The target was an archaeal peptidyl-tRNA hydrolase, an enzyme that frees tRNA from unfinished peptides. The site was a mostly helical surface bordered by loops, and the binder was an 86-residue helical miniprotein.

Target sequence: MGKPSMREYKQVILIRTDLGMSTGKKCAQACHASISASNLVRRKDRAAWKSWINTGQKKIILKAQSLEELETIHDHLQRNKILCYIINDAGLTQLPPNTTTALGIGPVLSEVIDKYTGDLKLL

Starting binder: MSEPERLLRQIRLAFRAVQREIDRVGNGSPRLNRKLDALFRLMMRTITLIREIEDDRAAGAGGAAARRSRRRLNALRARMTRIQRA

At the start, the binder's second helix lay against target Thr72, Ile73, His76, Arg79 and Tyr116 and reached the loop residues Gln65, Asp119 and Lys121. Its first helix touched target Glu68. All structures and effects on binding were computed, not measured. Each variant was built on and compared with the baseline, the best design up to that point.

## Arginine 12 to lysine

Predicted binding by the arginine 12 to lysine variant resembled that of the starting baseline. On the binder's first helix, packing against target Glu68 gave way to a salt bridge. Binder Ile47 also met target Glu69, while binder Leu36 left target Arg79. These changes may have offset one another, and arginine stayed.

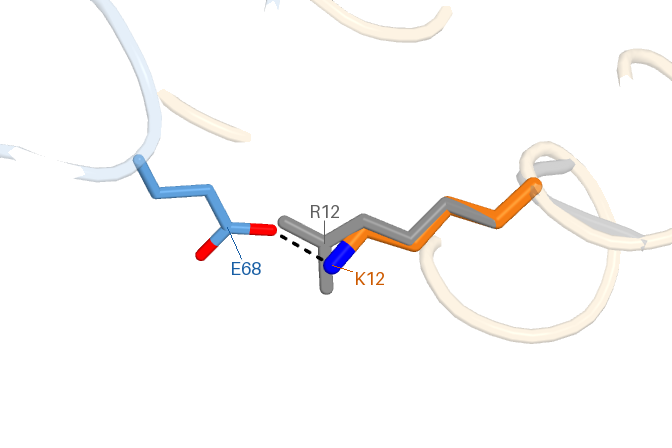
Arginine 12 (gray, overlaid on the new pose) to lysine (orange), beside target Glu68 (blue). Each close-up shows one of several predicted models, with close polar atoms joined by dashes; the discussion ignores those that don't recur across predictions.

## Arginine 68 to alanine

Mutating binder arginine 68 to alanine was predicted to leave binding about the same. Neither side chain made a lasting target contact from this third-helix position, which probably explained the result. The mutation was not kept.

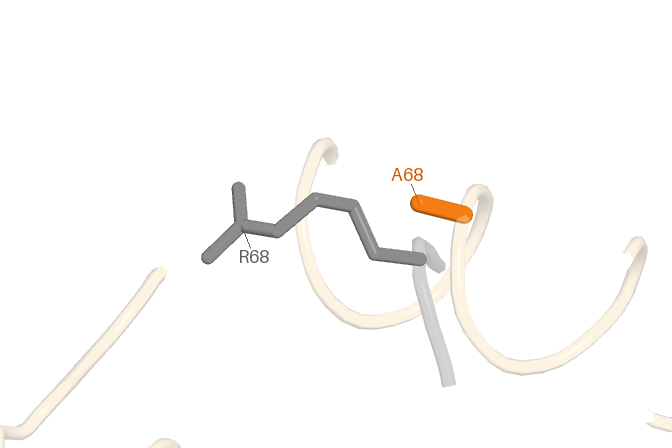
Binder arginine 68 to alanine, with no target residue near enough to draw.

## Methionine 43 to tyrosine

With methionine 43 changed to tyrosine, the binder was predicted to far outperform the baseline. Methionine had only grazed target Thr72 from the second helix, whereas tyrosine packed against both Thr72 and Glu68, suggesting that the broad ring covered unused surface. Binder Met44 also reached target Leu120, and binder Arg51 formed a salt bridge with target Glu69. This variant became the baseline.

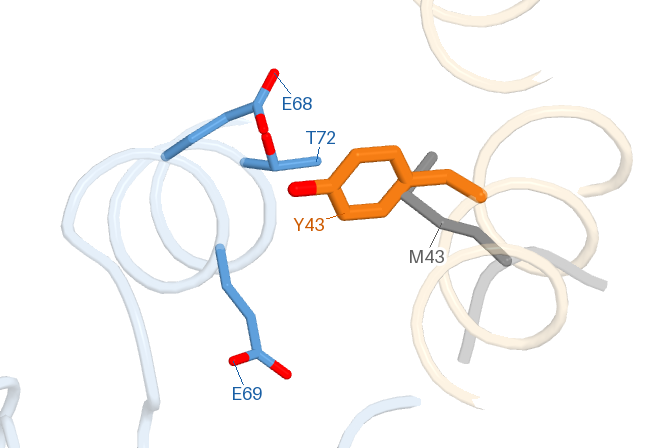
Methionine 43 to tyrosine, with target Glu68, Glu69 and Thr72.

## Threonine 48 to arginine

Modelled binding by the threonine 48 to arginine variant was close to the baseline's. Threonine, on the second helix, had no stable target contact in this baseline. Arginine lay against target Asp119 and formed a salt bridge, but the cost of desolvating and ordering the pair may have cancelled the attraction. The baseline stood.

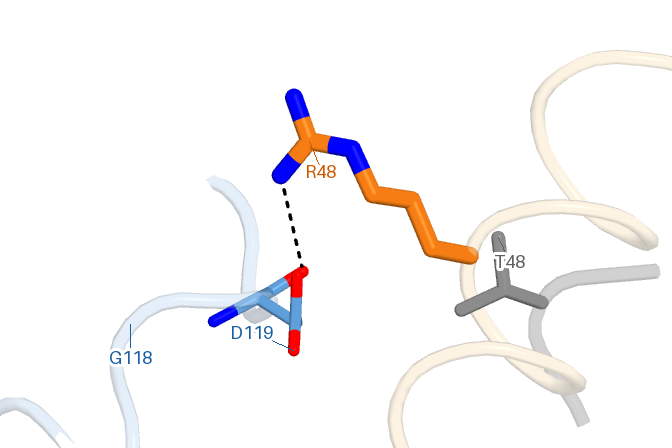
Threonine 48 to arginine, with target Gly118 and Asp119.

## Arginine 12 to tyrosine

In our screen, arginine 12 to tyrosine was predicted to strengthen binding. Tyrosine preserved the packing against target Glu68 but gave up the salt bridge that arginine made in this baseline. Binder Arg9 took over that bridge, so the benefit plausibly came from offering the glutamate both a ring and a positive charge. Tyr12 joined Tyr43 in the baseline.

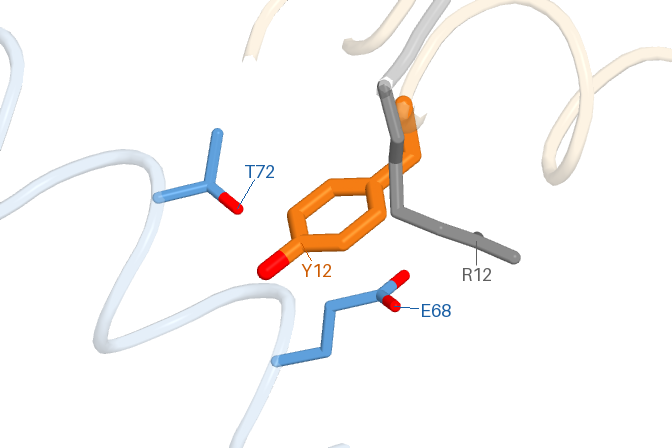
Arginine 12 to tyrosine, with target Glu68 and Thr72.

## Phenylalanine 40 to asparagine

With phenylalanine 40 changed to asparagine, the binder fell far below the baseline in predicted binding. The second-helix ring had nestled among target Thr72, Ile73, His76 and Tyr116. The variant could not be placed reliably, perhaps because a small polar amide could not fill that largely nonpolar space. It was dropped.

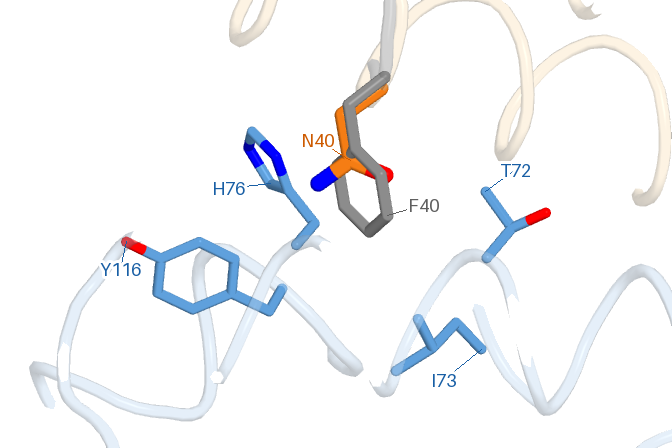
Phenylalanine 40 to asparagine, overlaid on the baseline pose with target Thr72, Ile73, His76 and Tyr116.

## Phenylalanine 40 to tyrosine

Computed binding by the phenylalanine 40 to tyrosine variant trailed the baseline's by a wide margin. Although the ring remained, no dependable binding arrangement emerged. The space around target Ile73 and Tyr116 may have lacked room or a hydrogen-bond partner for the added hydroxyl. Phenylalanine stayed.

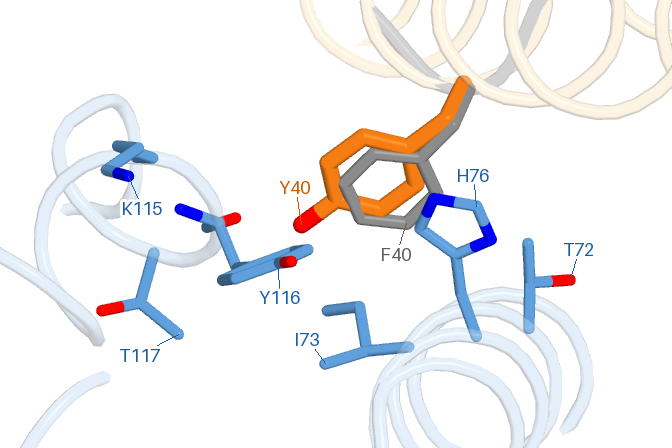
Phenylalanine 40 to tyrosine, overlaid on the baseline pose near target Ile73, His76, Lys115, Tyr116 and Thr117.

## Aspartate 23 to glycine

Aspartate 23 to glycine was predicted to weaken binding greatly. It removed a first-helix salt bridge to target Arg79. That arginine also lost binder Gln19, and its new contacts with binder Ile22 and Leu36 apparently did not compensate. Glycine may have loosened the helix too. The mutation was rejected.

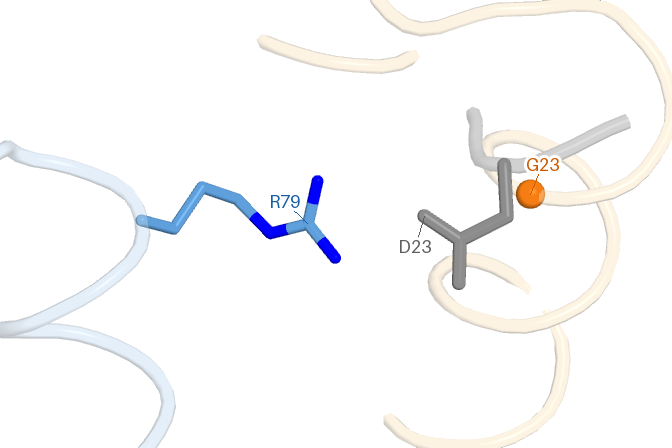
Aspartate 23 to glycine, with target Arg79.

## Aspartate 37 and tyrosine 43 to asparagine

With aspartate 37 to asparagine and tyrosine 43 to asparagine in place, the binder was predicted to do far worse than the baseline. Binder Asp37 had hydrogen-bonded to target His76, while binder Tyr43 had hydrogen-bonded to target Glu68 and covered Glu69 and Thr72. The variant's placement was uncertain, and the lost charge, the lost ring or both could have been responsible. Neither mutation was kept.

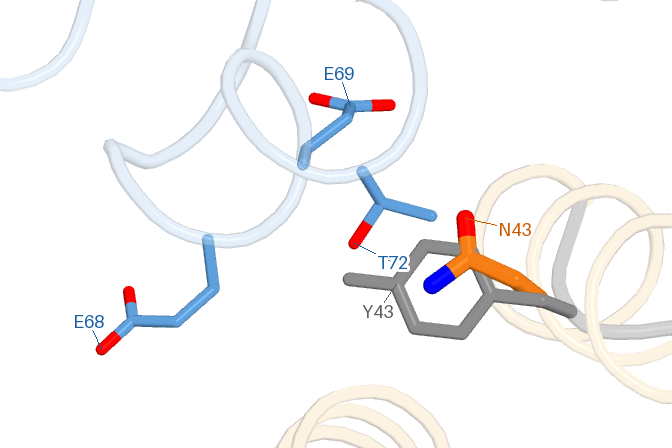
Tyrosine 43 to asparagine, with target Glu68, Glu69 and Thr72.

## Phenylalanine 40 to histidine

Predicted binding by the phenylalanine 40 to histidine variant lagged far behind the baseline's. No trustworthy complex was obtained. Histidine's smaller, more polar ring was probably a poor substitute against target Ile73 and Tyr116, and the variant was set aside.

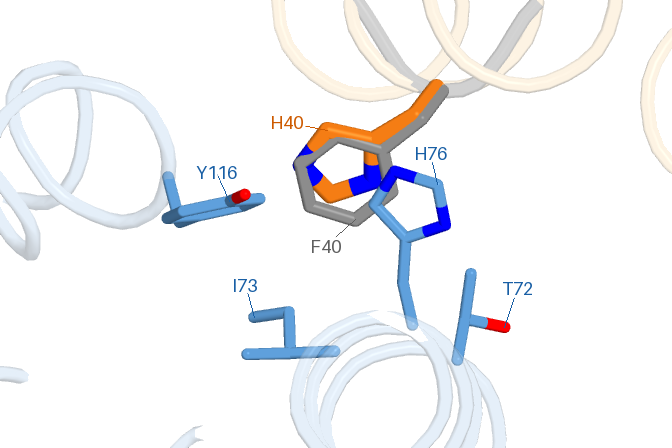
Phenylalanine 40 to histidine, overlaid on the baseline pose with target Thr72, Ile73, His76 and Tyr116.

## Isoleucine 47 to valine, arginine 51 to leucine

Together, isoleucine 47 to valine and arginine 51 to leucine were predicted to weaken binding sharply. On the second helix, the isoleucine had rested against target Glu69 and the arginine against target Gln65. The variant had no reliable pose to inspect. Losing a long, positive side chain near acidic target residues might have hurt, but the mutations were not tested separately. Both were discarded.

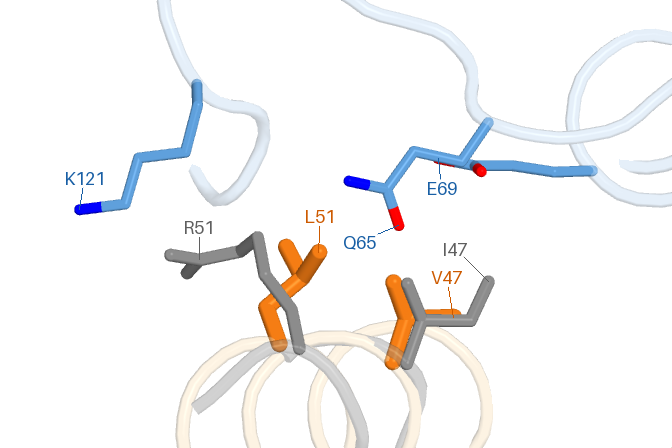
Isoleucine 47 to valine and arginine 51 to leucine, overlaid on the baseline pose with target Gln65, Glu69 and Lys121.

## Isoleucine 47 to glycine, threonine 48 to arginine

Carrying isoleucine 47 to glycine and threonine 48 to arginine, the binder outperformed the baseline in predicted binding. Glycine gave up the contact with target Glu69, while arginine packed and formed a salt bridge with target Asp119, which threonine had merely brushed. Binder Met44 also reached that aspartate, and binder Arg51 hydrogen-bonded to its backbone.

Arg48 alone had made little difference on an earlier baseline, so removing the neighboring bulk may have let the helix settle against the target loop. Gly47 was never isolated, however, and Tyr12 had since entered the binder. Both mutations were carried forward.

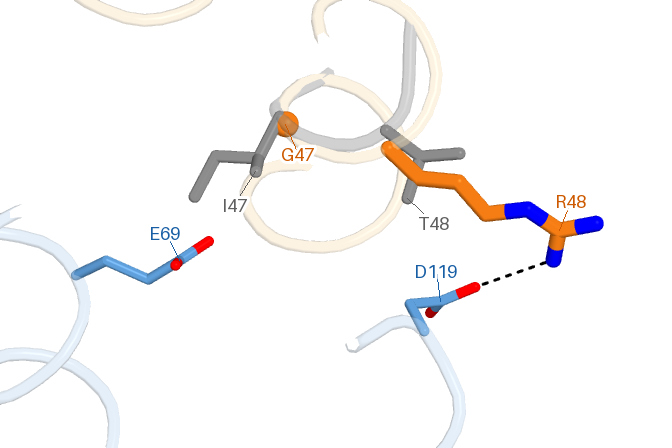
Isoleucine 47 to glycine and threonine 48 to arginine, with target Glu69 and Asp119.

## Arginine 16 to tyrosine

Modelled binding by the arginine 16 to tyrosine variant fell far short of the baseline's. A first-helix salt bridge to target Asp75 became a hydrogen bond, suggesting that a neutral hydroxyl could not replace a positive charge beside this carboxylate. Arginine was retained.

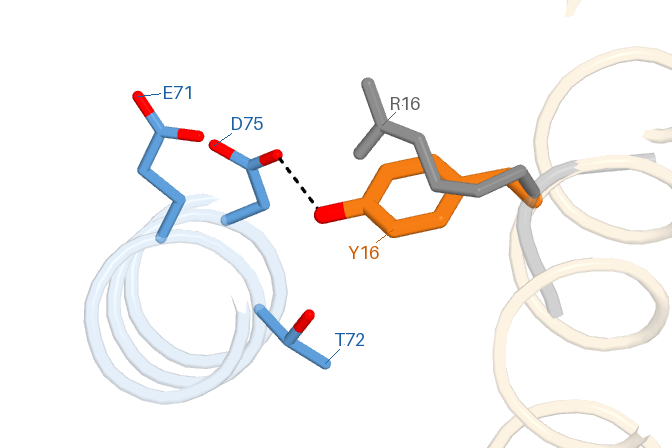
Arginine 16 to tyrosine, with target Glu71, Thr72 and Asp75.

## Tyrosine 43 to lysine, methionine 44 to tyrosine

Tyrosine 43 to lysine with methionine 44 to tyrosine was predicted to weaken binding. The binder shifted, and position 43 left target Glu68, Glu69 and Thr72 for a salt bridge with Asp119 and a hydrogen bond to the Tyr116 backbone. Position 44 traded target Ile73 and Leu120 for Lys115 and Gly118, keeping Asp119.

Binder Tyr12 gained contacts with target Glu69 and Thr72, but binder Gln19 and Asp23 lost target Arg79, and binder Leu36 lost target His76. The new contacts seemingly did not repay these losses, and the pair was dropped.

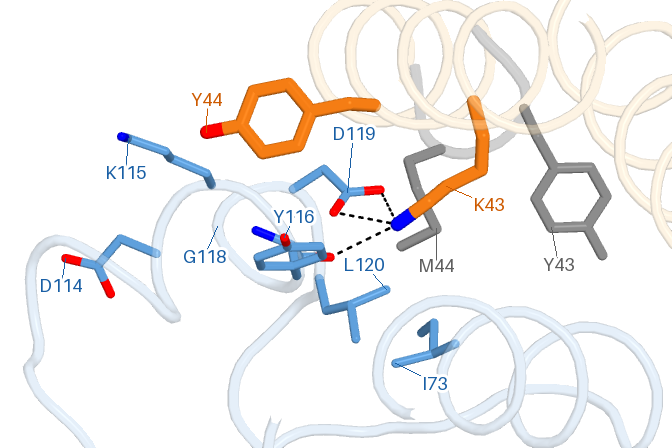
Tyrosine 43 to lysine and methionine 44 to tyrosine, near target Ile73, Lys115, Tyr116, Gly118, Asp119 and Leu120.

## Phenylalanine 40 to valine

With phenylalanine 40 changed to valine, the binder was expected to bind far more weakly than the baseline. Its position on the target was unresolved. Valine was nonpolar but presumably too short to span target Thr72, Ile73, His76 and Tyr116, and it was not adopted.

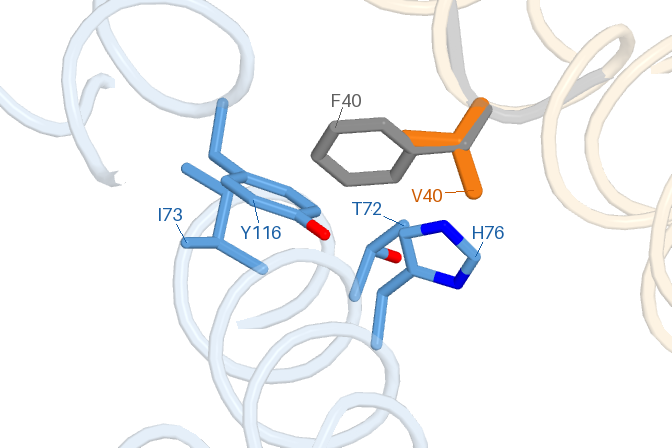
Phenylalanine 40 to valine, overlaid on the baseline pose with target Thr72, Ile73, His76 and Tyr116.

## Leucine 36 to histidine, tyrosine 43 to glutamine

Predicted binding by the variant combining leucine 36 to histidine and tyrosine 43 to glutamine was far below the baseline's. Histidine kept the second helix's packing against target His76 and added a hydrogen bond. Glutamine hydrogen-bonded to target Thr72 but lost Glu68 and Glu69.

Binder Phe15, Gln19 and Met44 parted from target His76, Arg79 and Leu120, respectively, although binder Ile22 met target Arg79 and binder Arg51 met target Lys121. Lost packing may have outweighed the gains, but neither mutation could be singled out. The baseline stood.

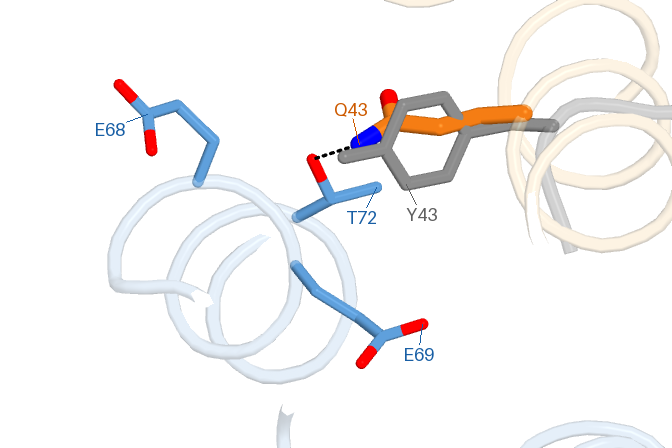
Tyrosine 43 to glutamine, with target Glu68, Glu69 and Thr72.

## The design and its interface

The best design carried arginine 12 to tyrosine, methionine 43 to tyrosine, isoleucine 47 to glycine and threonine 48 to arginine. Its predicted binding far surpassed that of the start, and its interface was modelled with confidence.

Final binder: MSEPERLLRQIYLAFRAVQREIDRVGNGSPRLNRKLDALFRLYMRTGRLIREIEDDRAAGAGGAAARRSRRRLNALRARMTRIQRA

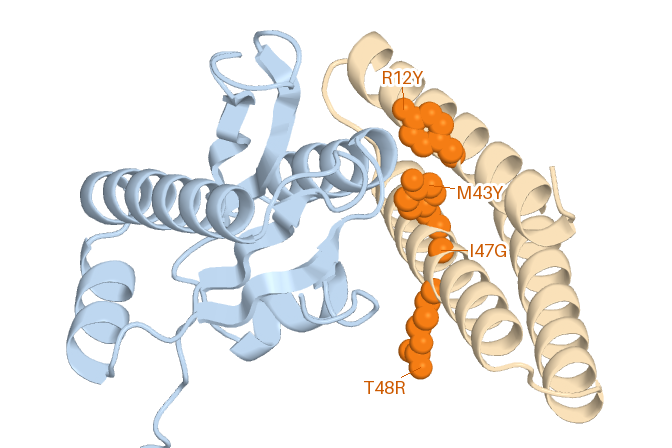
The final complex, with the target pale blue, the binder pale orange and side chains that differ from the start as orange spheres.

The predictions favored a core of binder Phe40 against target Thr72, Ile73, His76 and Tyr116, with binder Met44 alongside on target Ile73 and Leu120. They preferred tyrosines at binder positions 43 and 12, beside target Glu68. Around this core, they favored complementary charges, most clearly binder Arg16 with target Asp75 and binder Asp23 with target Arg79. Binder Arg9 and Asp55 also paired with target Glu68 and Lys121, though neither was varied. At the target's Asp119 loop, the preferred binder combination was Gly47 with Arg48, keeping Arg51.

The predictions argued against smaller or more polar residues at binder position 40, even tyrosine, and against removing the charges at 16 or 23. Every variant replacing binder Tyr43 also fared worse, although each carried a second mutation.